Scientist: The target is a glutaredoxin family protein from Bacillales, possibly a single domain of it, and the binder is a nanobody.

Target sequence: MENKKITVYFSDYCGHCANLKAWLTKKGVPFKAINTENPEVTKELKKRGVTAVPFTIIEDELTGEKDEIIGFNQKKFENICF

Starting nanobody: QVQLVETGGGLVQPGGSLRLSCTASGFPFSILGEYWVRQAPGKGLEWLSGISVRSGSTSYARSVKGRFTISRDNAKNTLYLQMNSLQPDDTAVYFCVKLADDGRGGDLYFYWGQGTQVTVSS

Predicted structure:
């Protein structure tokens, strides 16, 4: 987890978003949460081809590599970060 | 394939009225909430009004409260925006947005329409 920057796009209406944030918190994983209530956020995600939340970006700050996870996917997160 | 189609835009004189419609088709999910946003020329997006499908609760931005009314027809799967007392500052492209999930609190999907132009000019 060292040198990983994690950003989670979420909605308060989203059950999997709440589950993902709780799971990351339980694991002690820091992350930036971006609420999609702002319509500029959701329109920007749509332009990127992302039409669902939770949407997670994991950036390796040493290499600059980015991984993206659409939806709630603990196994994919673990494969990238652990 | 999910499609959202806005209709009802057009040219209207100041003080006039328009009713926008947003019809959804192809939704495999439960709609949880719906809202209208607009984008005036050269400006960012402005949230206008929203409705919670489950509770029926509505909310409005201060700029449109008292002039605009959001409603929906569940049988037709259609969202409406009644716009009264239109002024030149209401000129914009109007978009509907729908939020949906699998009915079990899973991933939340957001869908945008293509927009409909409203022009208020004397």
């Amino acid at each position: 987890m060292e040198n990983k920057k994690i950003t989670v796009y979420f909605s308060d209406y989203c059950g999997h978003c709440a589950n993902l944030k709780a799971w990351l918190t339980k694991k002690g994983v820091p992350f930036k949460a971006i609420n999609t209530e702002n319509p500029e956020v959701t329109k920007e995600l749509k332009k990127r081809g992302v039409t669902a939340v939770p949407f997670t970006i994991i950036e390796d700050e040493l290499t600059g590599e980015k991984d993206e996870i659409i939806g709630f996917n603990q196994k994919k997160f673990e494969n990238i970060c652990f | 394939q999910v499609q959202l189609v806005e209709t009802g835009g057009g040219l209207v004189q100041p003080g006039g009225s328009l009713r926008l419609s947003c019809t959804a088709s192809g939704f495999p999910f439960s709609i949880l909430g719906e809202y209208w946003v607009r984008q005036a020329p050269g400006k960012g997006l402005e949230w206008l009004s929203g409705i919670s499908v489950r509770s029926g609760s509505t909310s409005y931005a201060r700029s449109v409260k008292g002039r605009f009314t959001i409603s929906r027809d569940n049988a037709k799967n259609t969202l409406y925006l009644q716009m009264n007392s239109l002024q030149p500052d209401d000129t914009a492209v109007y978009f509907c947005v729908k939020l949906a999930d699998d009915g079990r609190g899973g991933d939340l999907y957001f869908y945008w329409g293509q927009g409909t132009q409203v022009t208020v000019s004397s």

Where do the two meet?

Colleague: The site spans the target's loop residues Tyr13 and Cys14, nearby His16, a helix bearing Pro39 and Thr42, the loop from Thr51 to Pro54, and Ile70 to Phe72. The nanobody's framework rests on that helix, and its CDR3 loop reaches across the rest. Numbering is sequential along each chain. Every structure and outcome here is computed rather than measured.

Scientist: The first step is L108W. In CDR3, Leu108 lies against the target's Tyr13, Cys14 and Val53, with a backbone hydrogen bond to Val53. What does tryptophan do?

Colleague: It brings a large predicted loss. The nanobody can no longer be placed reliably, so there are no new contacts to describe. The indole ring may be too bulky for this spot.

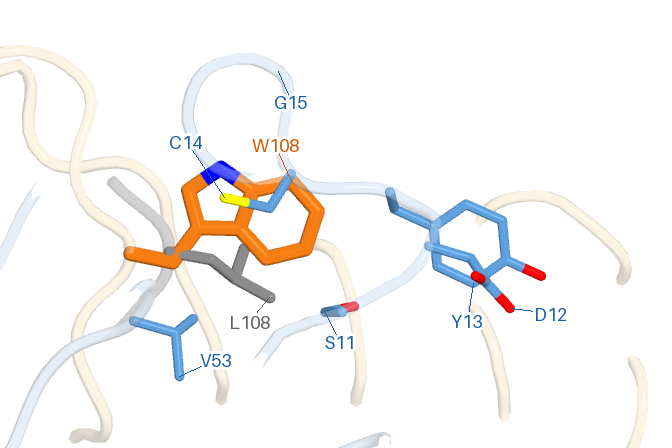
L108W beside target Tyr13, Cys14 and Val53, with the old side chain gray, the new one orange and target residues blue. The close-ups each come from a single predicted structure, whose polar contacts are dashed; some don't hold up in repeat predictions, and the text doesn't count them.

Scientist: What about G106S with F110M? Gly106 makes a backbone hydrogen bond to target His16. Phe110 makes one to target Thr51, and sits among that residue, Thr42, Leu45, Val50 and Ala52.

Colleague: Computed binding goes far down from the start, and the binding geometry becomes uncertain. Losing either glycine's flexibility or the aromatic ring could be responsible, but this step cannot separate them.

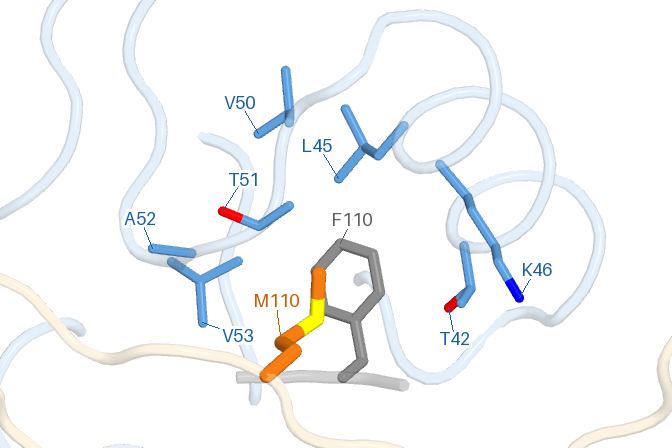
F110M near target Thr42, Leu45, Val50, Thr51 and Ala52.

Scientist: Another pair is D107W and L108H. Asp107 hydrogen-bonds to the target's His16 and Phe72 backbone and touches Gly71, while Leu108 meets its Tyr13, Cys14 and Val53.

Colleague: Predicted affinity is much lower, with no dependable picture of the complex. Two new rings side by side might crowd the loop, though neither can be blamed alone. The starting design remains the current lead.

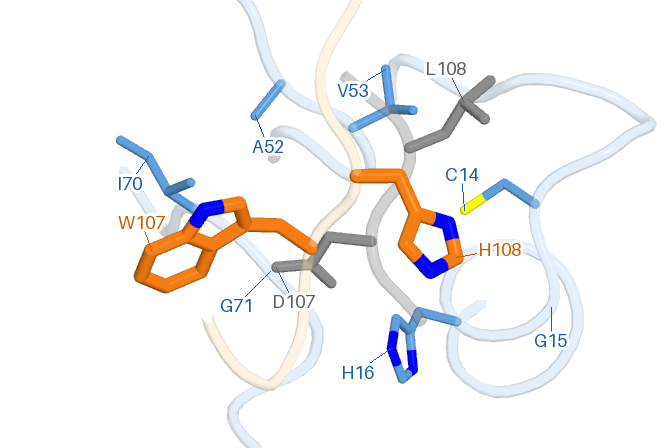
D107W and L108H near target Cys14, His16, Val53 and Gly71.

Scientist: And L108S, replacing that same leucine against target Tyr13, Cys14 and Val53?

Colleague: That is a predicted gain, and it becomes the current lead. Ser108 keeps the backbone bond to target Val53 but gives up the leucine's packing, and the nanobody shifts. Its Ile51 and Ser52 now reach target Tyr13 and its Trp47 meets target Glu37, while its residues 105 to 107 lose backbone bonds to target His16. A small side chain probably lets the whole binder settle differently.

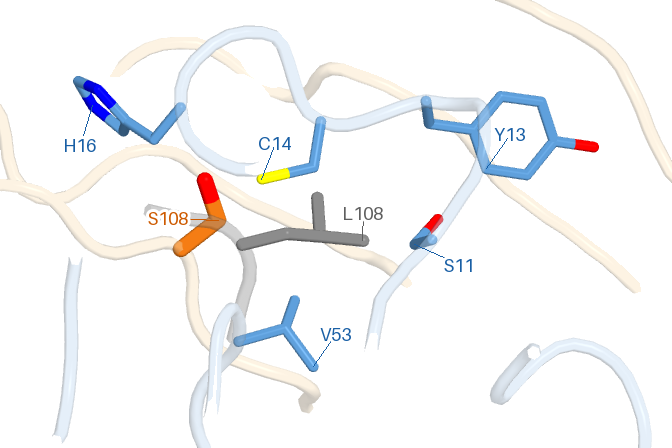
L108S near target Tyr13, Cys14, His16 and Val53.

Scientist: So Ser108 has just its backbone bond to target Val53. How does S108M compare?

Colleague: Predicted binding is sharply reduced, and no trustworthy placement emerges. Methionine is flexible, but it may be too long for the space that serine occupies.

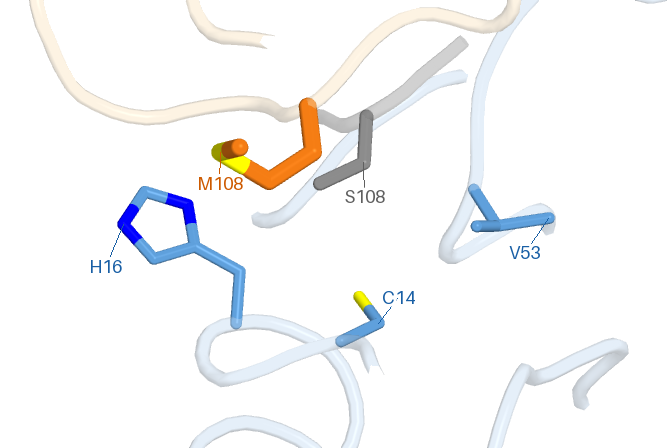
S108M beside target Cys14, His16 and Val53.

Scientist: In the current lead, Gly106 bonds backbone to backbone with target Phe72. What happens with G106E?

Colleague: Predicted binding is essentially unchanged, so glycine stays. Glu106 keeps that bond, and the binder's Gly105 gains a backbone bond to target His16. A main-chain contact needs no particular side chain, which may explain the tolerance.

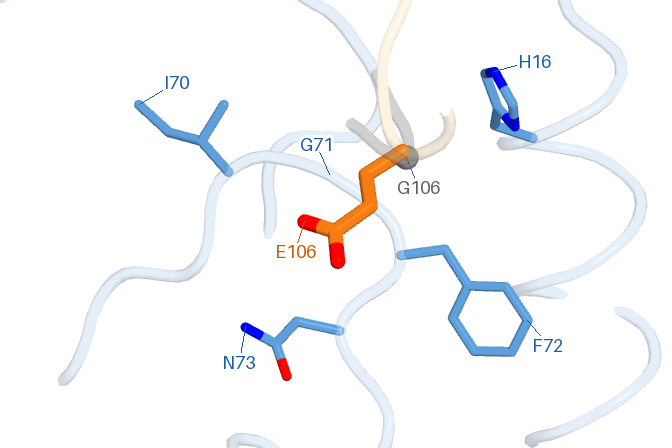
G106E near target His16, Gly71 and Phe72.

Scientist: Phe110 now nestles among the target's Thr36, Thr42 and Val53, still with its backbone bond to Thr51. What does F110H give?

Colleague: A large predicted loss, with the complex too uncertain to read. Histidine keeps a flat ring but is smaller and more polar, so it probably suits the methyl groups of threonine and valine less well.

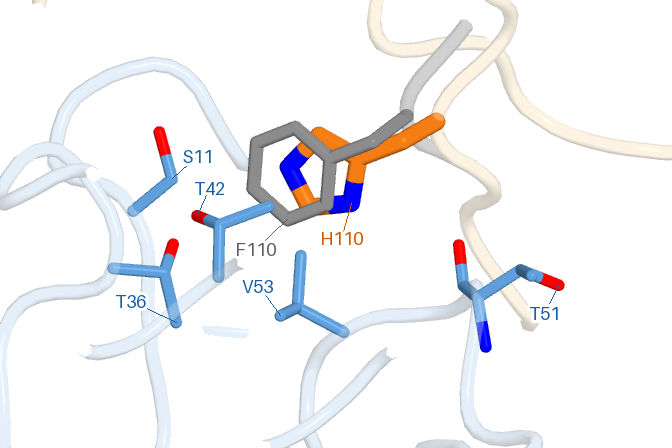
F110H among target Thr36, Thr42, Thr51 and Val53.

Scientist: And F110N, at that same threonine and valine patch?

Colleague: Computed binding goes down steeply. The nanobody adopts a different pose, in which Asn110 only grazes target Gly64, outside the site. That suggests the phenyl ring helps hold the binder in place, and a small polar amide cannot substitute.

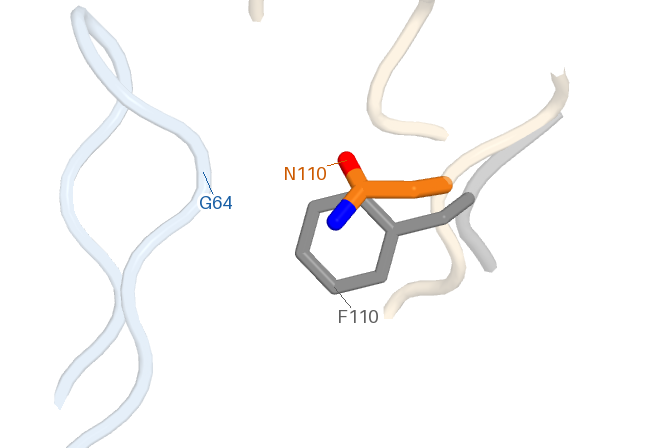
F110N near target Gly64, with the old binder laid onto the new pose.

Scientist: Next is S108I, at the serine whose backbone pairs with target Val53.

Colleague: Predicted affinity is far lower, and the binder has no reliable position. Isoleucine branches right beside the backbone and might obstruct that pairing. Leucine is accommodated in the starting pose, so shape seems to matter along with size, but serine ranks above every larger residue tried.

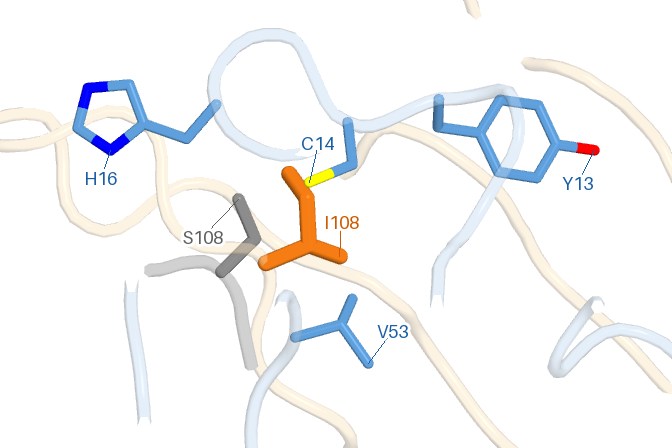
S108I near target Tyr13, Cys14, His16 and Val53.

Scientist: Asp107 now only brushes the target's His16, Ala52, Val53, Pro54, Ile70 and Gly71. How does D107V fare?

Colleague: Predicted binding is improved, and Val107 joins Ser108 in the current lead. The valine rests against target Ile70. These surroundings are largely nonpolar, so a compact hydrophobic group likely fits better than a carboxylate that has no hydrogen-bond partner in this pose.

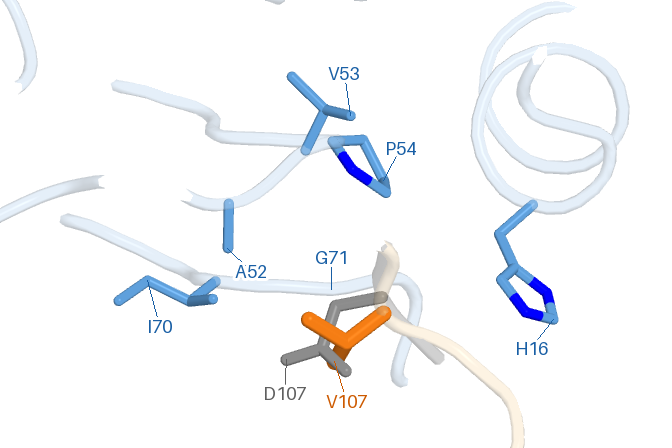
D107V among target Ala52, Val53, Pro54, Ile70 and Gly71.

Scientist: In this design, the Gly106 backbone bonds to target His16 and Phe72. What about G106F?

Colleague: Computed binding stays about level, and the change is not kept. Phe106 holds the bond to target Phe72 and leans on both that residue and His16, while the binder's Val107 picks up target Gly71. The added contacts bring no evident benefit.

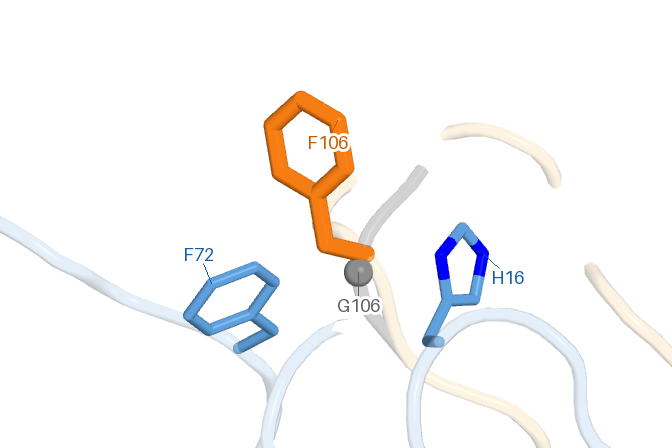
G106F beside target His16 and Phe72.

Scientist: Over in CDR1, Tyr35 touches target Tyr13. Y35F removes only its hydroxyl. What follows?

Colleague: A large predicted loss. Phe35 still touches target Tyr13, and the binder's Val107 and Trp112 gain contacts with target Gly71 and Lys46. However, its Val37 leaves target Pro39, and its Leu45 and Ile51 lose backbone bonds to target Glu40 and Tyr13. The hydroxyl may help seat this face of the nanobody, though the local contacts don't show how.

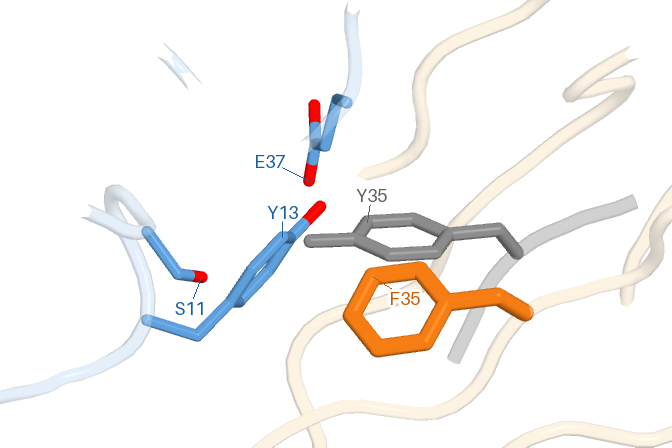
Y35F near target Ser11, Tyr13 and Glu37.

Scientist: Also in CDR1, Gly33 scarcely reaches target Tyr13. What is the result of G33Y?

Colleague: Predicted affinity is higher, so Tyr33 is carried forward. It lies against target Tyr13, while the binder's Tyr35 and Ile51 lose their contacts with that residue and its Trp47 leaves target Glu37. Plausibly, an aromatic partner where glycine offered almost no surface outweighs those losses.

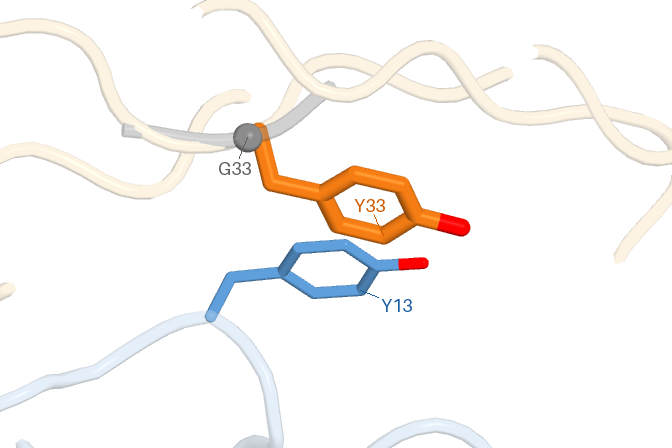
G33Y beside target Tyr13.

Scientist: With Tyr33 in place, Gly106 has its backbone bond to target Phe72. What does G106D do?

Colleague: Predicted affinity hardly moves, and the current lead stands. Asp106 keeps the bond and also presses against target Phe72, and the binder's Val107 meets target Ala52. As with glutamate, a negative charge seems to matter little here.

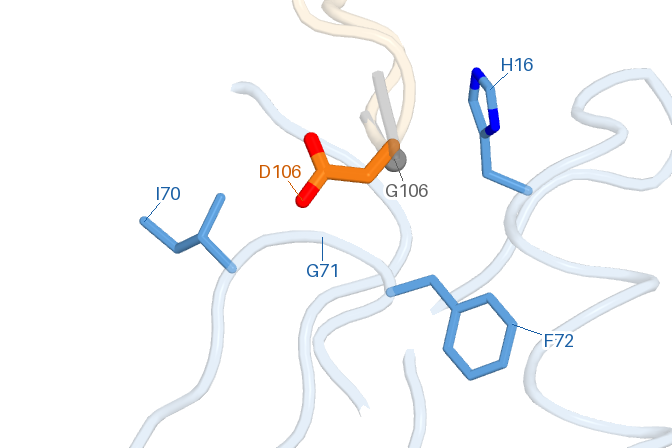
G106D near target His16, Ile70, Gly71 and Phe72.

Scientist: And G106Y, from the same glycine bonded to target Phe72?

Colleague: There is no clear predicted gain or loss, so it is set aside. Tyr106 retains the bond and lays its ring against target His16 and Phe72, and the binder's Val107 again meets target Ala52. The backbone still appears to be what counts.

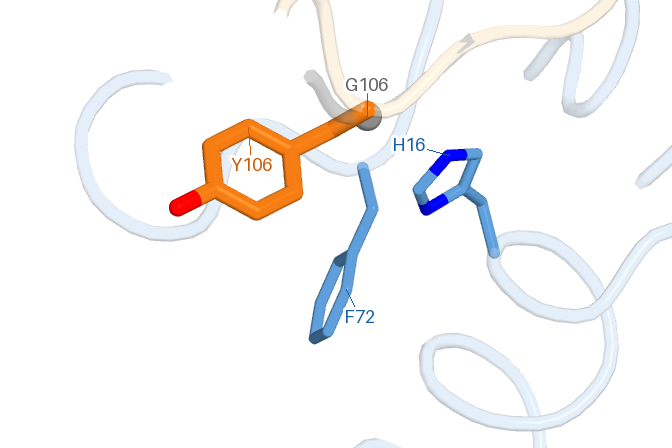
G106Y beside target His16 and Phe72.

Scientist: Leu99, in CDR3, also contacts target Tyr13. How does L99Y turn out?

Colleague: Predicted binding is greatly reduced. Tyr99 leaves target Tyr13 for Ser11 and Val53, and hydrogen-bonds to target Thr36. The binder's Phe110 loses that threonine and meets target Leu45 and Thr51, while its Tyr33 gains target Glu37. The larger residue may be intruding on Phe110's place, at a cost the new hydrogen bonds don't repay.

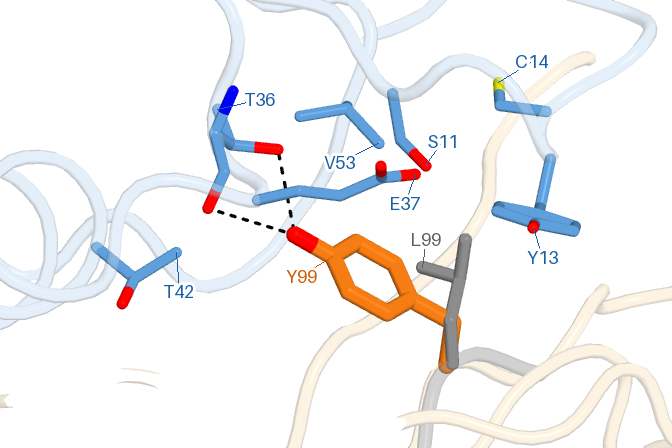
L99Y among target Ser11, Tyr13, Thr36 and Val53.

Scientist: Asp101 forms a hydrogen bond with target His16. What about D101I?

Colleague: Computed binding goes down. Ile101 still touches the histidine, but a hydrocarbon side chain cannot accept a hydrogen bond. The polar pairing is probably worth more than simple contact, and aspartate stays.

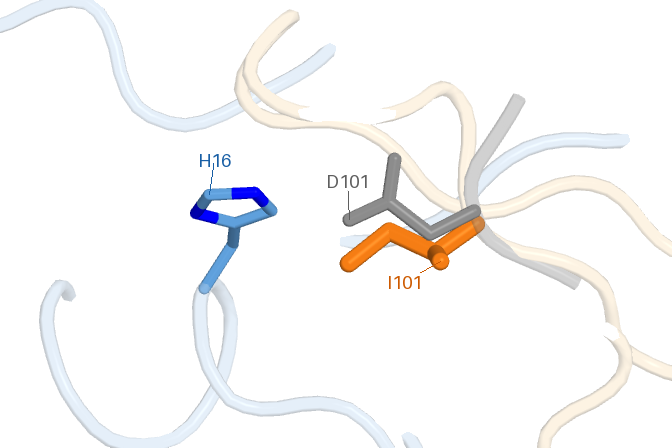
D101I beside target His16.

Scientist: Then there is F110S, where the ring sits against target Thr36, Thr42 and Val53 and the backbone bonds to Thr51.

Colleague: The predicted loss is large. Ser110 preserves the backbone bond but none of the packing, which points to the ring's nonpolar contacts as a major contribution at this position.

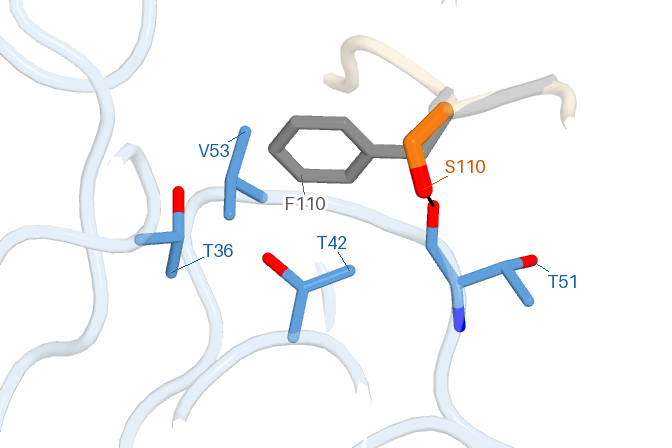
F110S among target Thr36, Thr42, Thr51 and Val53.

Scientist: What about L32V together with G106Y? Leu32, in CDR1, contacts target Tyr13, and Gly106 has its backbone bond to target Phe72.

Colleague: Computed binding goes up, and both changes enter the current lead. Val32 only skims target Tyr13, while Tyr106 keeps the backbone bond and rests on target His16 and Phe72. Since G106Y alone is neutral in the same background, L32V appears to be needed, either by itself or in concert with the tyrosine. A shorter side chain might ease crowding around target Tyr13, but the contacts don't establish that.

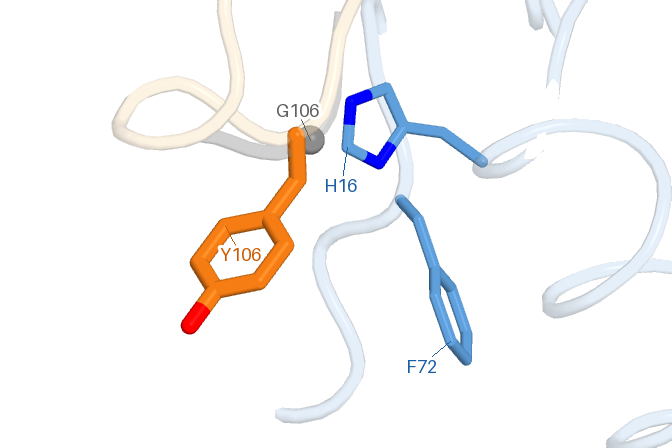
G106Y with target His16 and Phe72.

Scientist: Which design ranks highest overall?

Colleague: That one, carrying L32V, G33Y, G106Y, D107V and L108S. Its predicted binding is far better than the start's, and its interface is modelled with confidence.

Final nanobody: QVQLVETGGGLVQPGGSLRLSCTASGFPFSIVYEYWVRQAPGKGLEWLSGISVRSGSTSYARSVKGRFTISRDNAKNTLYLQMNSLQPDDTAVYFCVKLADDGRGYVSYFYWGQGTQVTVSS

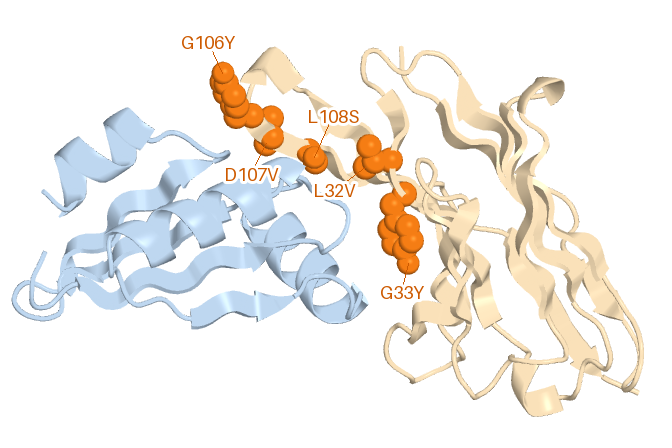
The whole final complex, with the target pale blue, the binder pale orange and side chains that differ from the start as orange spheres.

Scientist: So what does this target want from a binder?

Colleague: The predictions favor a CDR3 whose backbone at 106, 108 and 110 hydrogen-bonds to the target's Phe72, Val53 and Thr51. Along that stretch they prefer a compact nonpolar valine at 107, a small serine at 108, and phenylalanine at 110 against target Thr36, Thr42 and Val53. Position 106 accepts glycine, acidic or aromatic residues.

Around target Tyr13, they favor the binder's aromatic Tyr33 and aliphatic Leu99, with Tyr35 keeping its hydroxyl and valine at 32, at least alongside Tyr106. The binder's Asp101 supplies a polar partner for target His16, and its hydrophobic framework residues Val37, Leu45 and Trp47 cover target Pro39, although no step varies those three.

The predictions argue against bulky side chains at 108, smaller or polar replacements at 110, tyrosine at 99, phenylalanine at 35, and trading the hydrogen bond at 101 for a hydrophobic contact.